The target was a DUF1491 family protein from Parvularcula bermudensis, with the sequence: MTSLKRIVEARGDFFTIVKQGHPEAGVIHVIVGHRGAWTLISEGAGGWVLRLETTARDEIDRTLEREARFDPDHWAIEIEGRLSLDDLAAMI

The starting design was a minibinder of 66 residues: SVVIPQADFKAIVRAAIAAQEGRPPSPEDARRVRAVLERLLSAYPGRRNFRFYFRGDNVVLEPEPN

A model of the two together, with the target as the first chain:
Amino acid sequence: MTSLKRIVEARGDFFTIVKQGHPEAGVIHVIVGHRGAWTLISEGAGGWVLRLETTARDEIDRTLEREARFDPDHWAIEIEGRLSLDDLAAMI
Amino acid sequence: SVVIPQADFKAIVRAAIAAQEGRPPSPEDARRVRAVLERLLSAYPGRRNFRFYFRGDNVVLEPEPN
């Protein structure tokens, strides 16, 4: 029975930090994975701006590498489209 | 389903980052996250796991299938 250890280790599967940014000033970019496709959205003035949809993960990576060249303070976060009440509770 | 504006989703992401760094979320982010938590508890008692997806300027939260 491997489920108990995996459940504990998988508790943080809401997101993964792909690139750490500046805690107070960093623009946030989010990579959303869903059914073999990738969506990149970026923090904008009023919400999120869709940047890219692709099945090629390396297109996402190259886009963010270009962003890092002129905004090294940005965050890149990967999310698999799942969220638990435990995740939310741990944030507050 | 529970539908939240992307500003609330942004607050969740920022609060998650703060938690990973061992610091509290901003008061505004904490308020928005708490409101989302309370809406899910009220709308779906007994459900713990949700999926989400973007729909225009909003994020849709639904219970994950068992």

The site combined a largely hydrophobic face of the target's β-sheet with its C-terminal helix. In the starting model, the binder's first helix lay against target residues including F14, F15, I28 and W48, while its second helix covered L85, L88 and I92. The binder's second strand and the loop before it formed backbone hydrogen bonds with target G81, L83 and L85. All structures and binding changes described here were computed, and none was measured in the laboratory. Each variant was made from, and compared with, the best design up to that point, termed the baseline.

With R48N engineered into the binder, the target was predicted to find it a far looser partner. The loop arginine had formed a salt bridge with target D86 and a backbone hydrogen bond with L85. The asparagine variant adopted a different pose, in which the backbone of this residue bonded to target I17. A neutral amide cannot maintain a salt bridge, so the substitution may have removed an anchor of the starting arrangement.

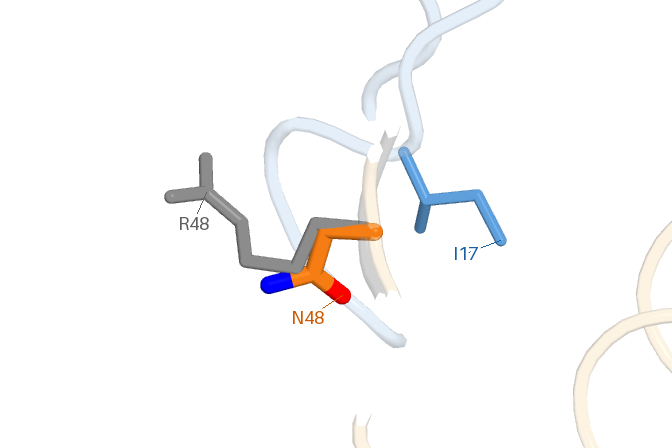
R48N near target I17, with the old binder laid onto the new pose, the old side chain in gray, the new one in orange and the target residue in blue. Throughout, dashed lines are the polar contacts of just the one model drawn; the discussion ignores those that don't recur across predictions.

When edited by F54I, the binder was expected to bind the target less strongly. F54, on the second strand, had rested against target V32 and I41, whereas the isoleucine met M91 in another pose. The smaller, β-branched side chain probably could not fill the space the ring had occupied on the sheet.

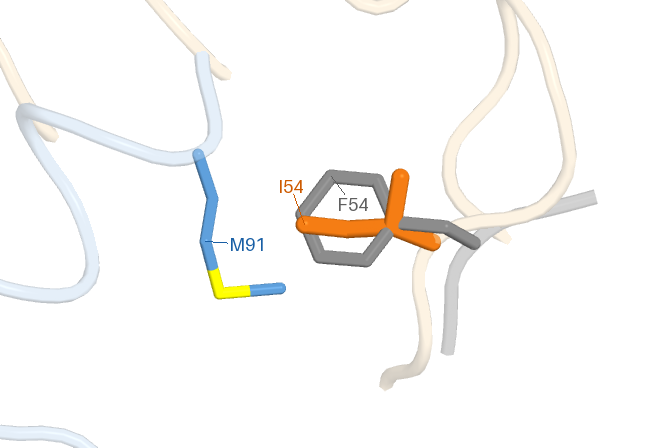
F54I and target M91, with the old binder superimposed on the new pose.

The binder bearing E64V engaged the target far less tightly than the baseline did in the prediction. This loop glutamate had lain against target R82, while the valine contacted F14 in a rearranged complex. Loss of a favorable charge near the arginine may have contributed, although no salt bridge had been modelled between them.

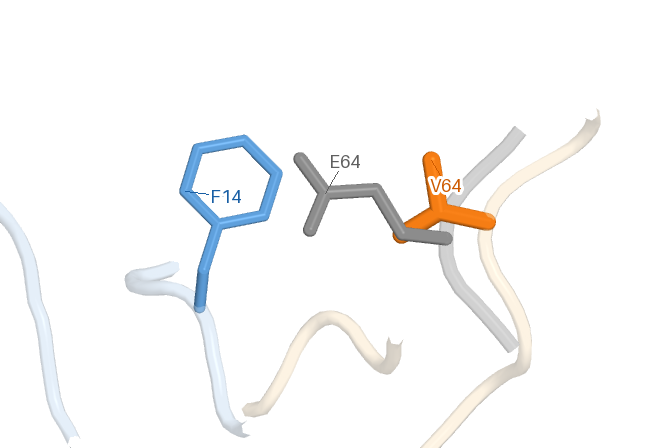
E64V and target F14, with the old binder laid onto the new pose.

Carrying V13I/R14K in its first helix, the binder formed a computed interaction weaker than that of the baseline. V13 had contacted target I28, and R14 had formed a salt bridge with E43. In the variant's different pose, the isoleucine lay among target L85, L88, A89 and I92, and the lysine had no stable partner. Both substitutions were chemically conservative, and their effects could not be separated.

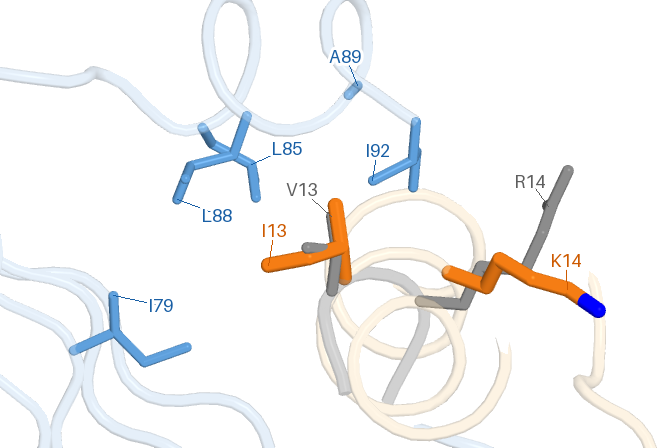
V13I/R14K with target I79, L85, L88, A89 and I92, the old binder overlaid on the new pose.

Taken alone, the L37F variant was predicted to bind about as tightly as the baseline, and it was not retained. The leucine, in the second helix, had touched target L85, L88 and A89. Phenylalanine kept the contacts with L85 and L88, while elsewhere binder I17 parted from target I28. The position apparently tolerated a larger hydrophobic group without profiting from it.

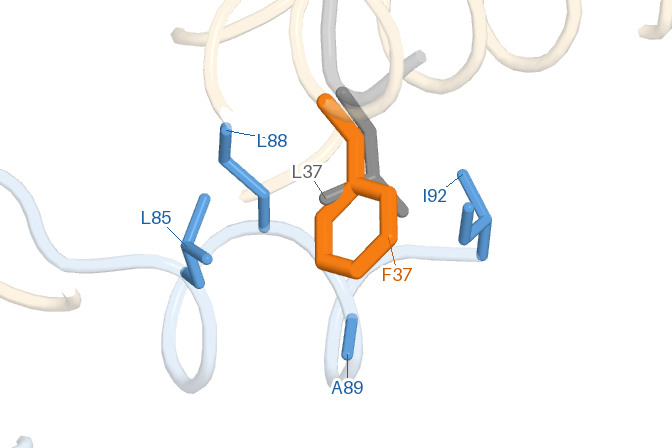
L37F with target L85, L88, A89 and I92.

With Q6K/L41V introduced, the target was expected to find the binder a looser partner. Q6, in the first helix, had lain against target W48 and hydrogen-bonded to its backbone, and L41, in the second, had contacted L85. The variant docked differently, with the lysine bonding to the backbone of target M91 and the valine meeting target Q20 and W75. Either substitution could have been responsible.

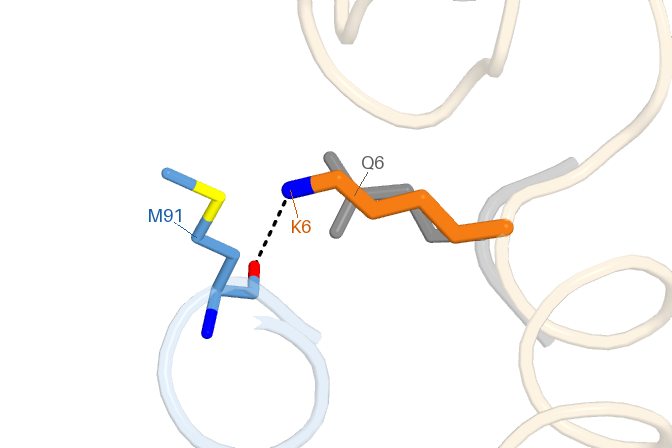
Q6K and target M91, with the old binder superimposed on the new pose.

Edited by F52L, the binder was modelled as binding far less strongly. F52, on the second strand, had nestled among target F14, I79, G81, R82 and L83, with a backbone hydrogen bond to G81. In a different pose, the leucine paired with the backbone of target D13 and leaned on F15. The aromatic ring seemed to provide a breadth of packing that leucine could not match.

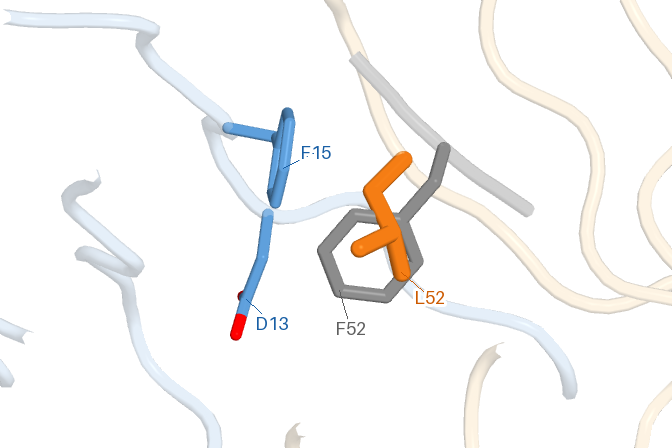
F52L with target D13 and F15, the old binder laid onto the new pose.

The binder bearing Q6A/Q20K, both in the first helix, was predicted to engage the target more tightly than the baseline did, and it became the new baseline. Alanine gave up the contacts of Q6 with target W48. At position 20, packing against target F15 and I17 was exchanged for a salt bridge with E53. That charge pair was a plausible source of the gain, but neither substitution was tested alone.

The pose also shifted, and the resulting contacts resembled those of several earlier variants. Binder F52 and R48 now bonded to the backbone of target D13 and I17, respectively, while binder V13 and I17 faced the target's C-terminal helix.

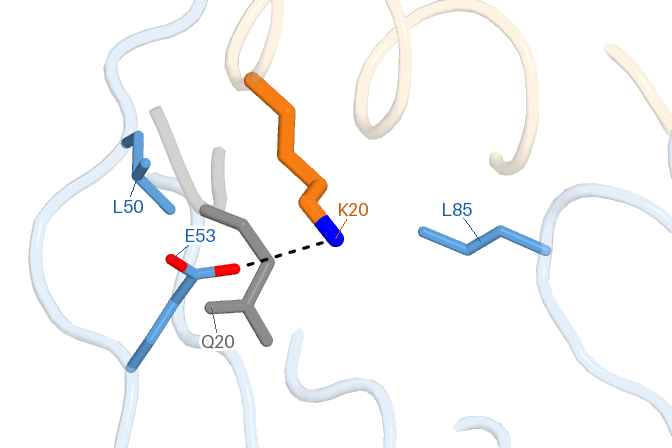
Q20K with target L50, E53 and L85, the old binder overlaid on the new pose.

Carrying F52N, the binder formed a predicted interaction far weaker than that of this new baseline. The phenylalanine had been surrounded by target D13, F14, F15, I79 and L88. Asparagine preserved the backbone pairing with D13 and added a hydrogen bond to it, but lost the hydrophobic contacts. The pose shifted, bringing the first helix against target A89 and I92. The added polar bond appeared to be poor compensation for the ring.

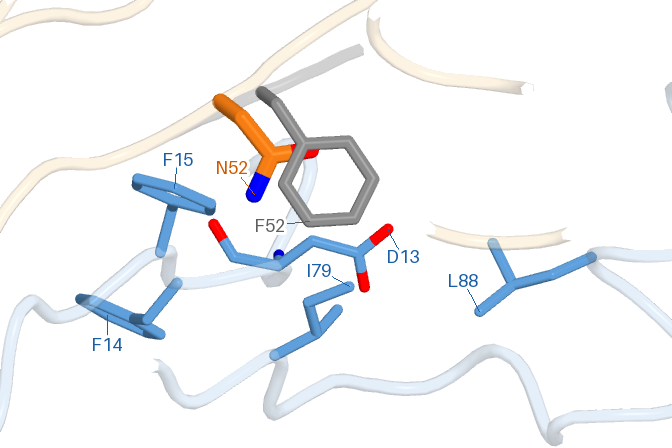
F52N with target D13, F14, F15, I79 and L88.

The F52L/E64D variant was expected to bind less tightly than the baseline. Leucine retained target D13 and F15 but did not reach F14, I79 or L88, and the shorter acid at position 64 only grazed F14, against which glutamate had rested. The pose shifted much as it had with F52N. The result was consistent with a need for phenylalanine at position 52, although E64D may also have contributed.

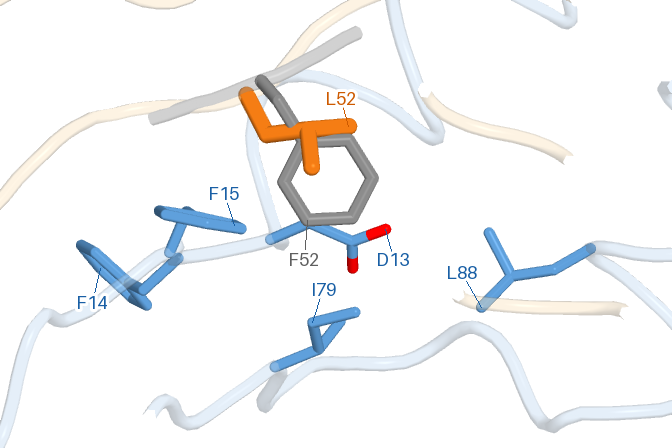
F52L with target D13, F14, F15, I79 and L88.

With A15D engineered into the first helix, the binder became a looser partner for the target in the model. Alanine had sat against target W48. Aspartate kept that contact and added a hydrogen bond to the tryptophan, and binder K10 gained a contact with target I92. The cost of partly stripping water from a carboxylate may have outweighed these additions.

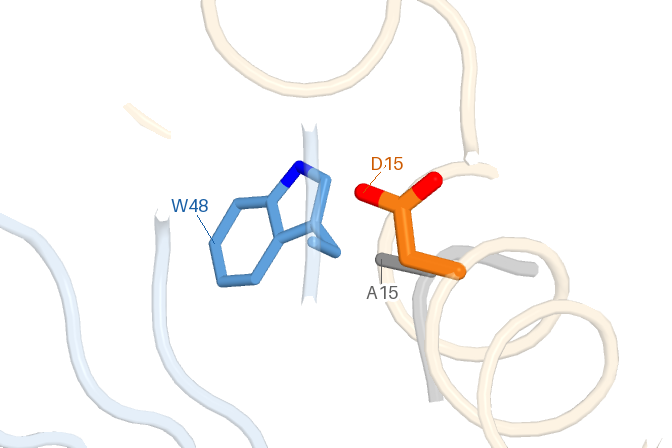
A15D beside target W48.

When edited by I17F, the binder was predicted to bind less strongly. This first-helix isoleucine had contacted target L85, whereas phenylalanine lay against D86 and A89. The pose shifted, adding contacts from binder K10 and V13 to target I92 and a hydrogen bond from binder R51 to the backbone of target G12. Trading a well-matched aliphatic neighbor for a partly charged surface probably cost more than these contacts returned.

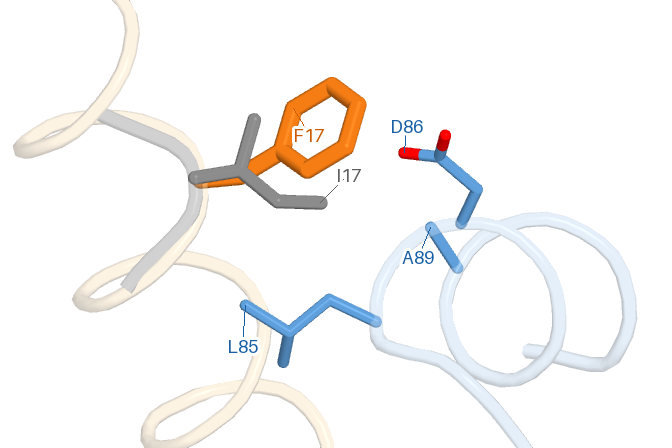
I17F with target L85, D86 and A89.

The binder bearing V13L engaged the target less tightly than the baseline did, according to the computation. Valine had fitted against target L88 and A89, while leucine kept L88 but exchanged A89 for I92. The compact side chain may have better suited the close approach of the binder's first helix to the target helix.

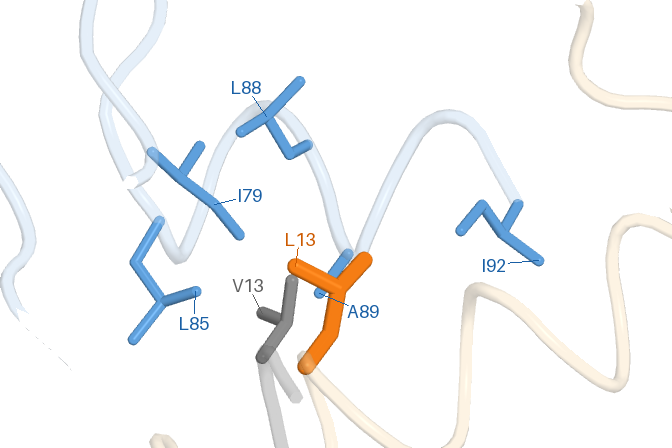
V13L with target I79, L85, L88, A89 and I92.

Carrying R48N, now alongside Q6A/Q20K, the binder formed a predicted interaction stronger than that of the baseline, and the substitution was carried forward. Arginine and asparagine made the same backbone hydrogen bond with target I17, and binder K10 gained a contact with target A89. In the starting design, this substitution had removed a salt bridge with target D86 and had been strongly disfavored. Here the arginine had no such bridge to lose, which could explain why the penalty vanished, although the local contacts did not account for the gain.

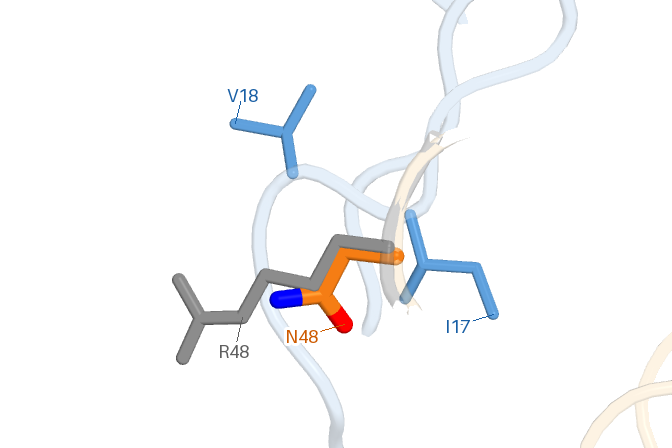
R48N with target I17 and V18.

Taken alone, F52W gave a variant expected to bind far less tightly than the baseline. Tryptophan touched the same target residues as phenylalanine and kept the backbone bond to D13. Elsewhere, binder K10 moved from target M91 to I92, binder F54 also met I92, and binder V13 lost L85. The larger ring may have crowded the pocket and disturbed nearby packing, but the contacts alone did not explain so large a loss.

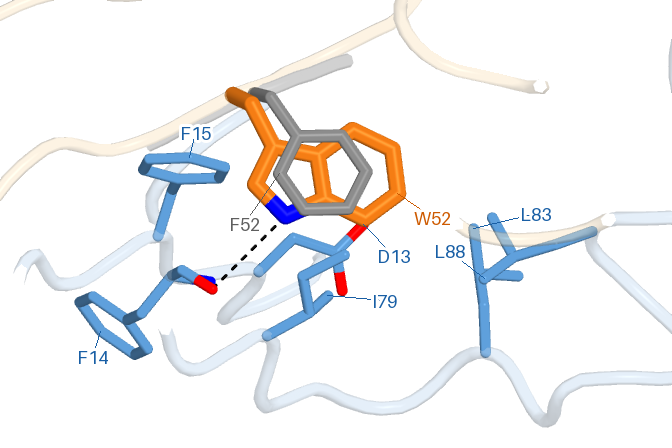
F52W with target D13, F14, F15, I79, L83 and L88.

With R47K engineered into the loop before the second strand, the target was predicted to find the binder a tighter partner, and this variant became the baseline. Both arginine and lysine made only glancing contact with target I17, and both are positively charged. The contacts offered no explanation for the improvement.

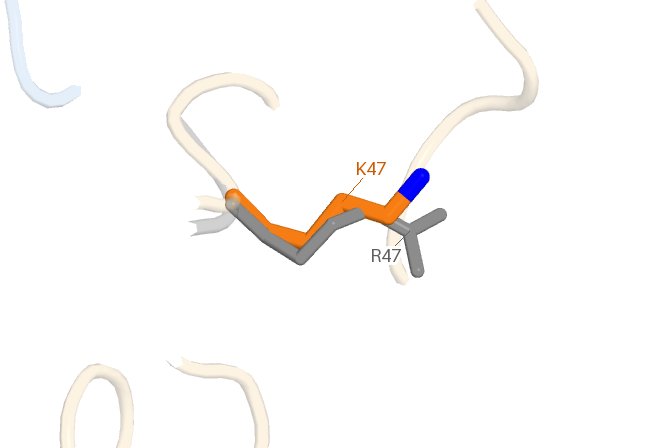
R47K, with no target residue close enough to be drawn.

The best design overall carried Q6A/Q20K/R47K/R48N and was predicted to bind far more strongly than the starting design, through a confidently modelled interface. Its sequence was: SVVIPAADFKAIVRAAIAAKEGRPPSPEDARRVRAVLERLLSAYPGKNNFRFYFRGDNVVLEPEPN

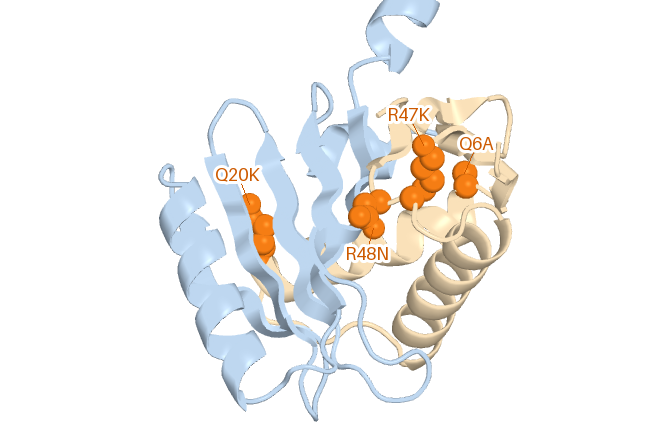
The whole final complex, with the target in pale blue, the binder in pale orange and the side chains that differ from the start as orange spheres.

The predictions favored a binder that paired a strand with the target's sheet and surrounded that pairing with hydrophobic side chains. The backbones of binder N48, F50 and F52 bonded to target I17, F15 and D13, respectively, and binder F9, I12, L37, L40, F50 and L61 gathered around target F15. Position 52 stood out as sensitive: phenylalanine, reaching target I79 and L88, was preferred to a smaller aliphatic residue, a polar amide and a larger aromatic ring. On the first helix, the models favored valine at position 13 and isoleucine at 17 against the target's C-terminal helix, and alanine at 15 against target W48.

Around this core, the favored design placed complementary charges, with binder K20 opposite target E53 and binder R34 opposite E43, although neither pair was tested in isolation. Alanine at position 6 was favored together with K20, and in that background lysine at 47 and asparagine at 48 were preferred to arginine for reasons that remained unclear. The predictions argued against enlarging positions 13, 17 or 52, placing an acid against target W48, or giving up hydrophobic packing for an extra hydrogen bond. These preferences applied to the final pose, since the same substitution at position 48 was disfavored in one background and favored in the other.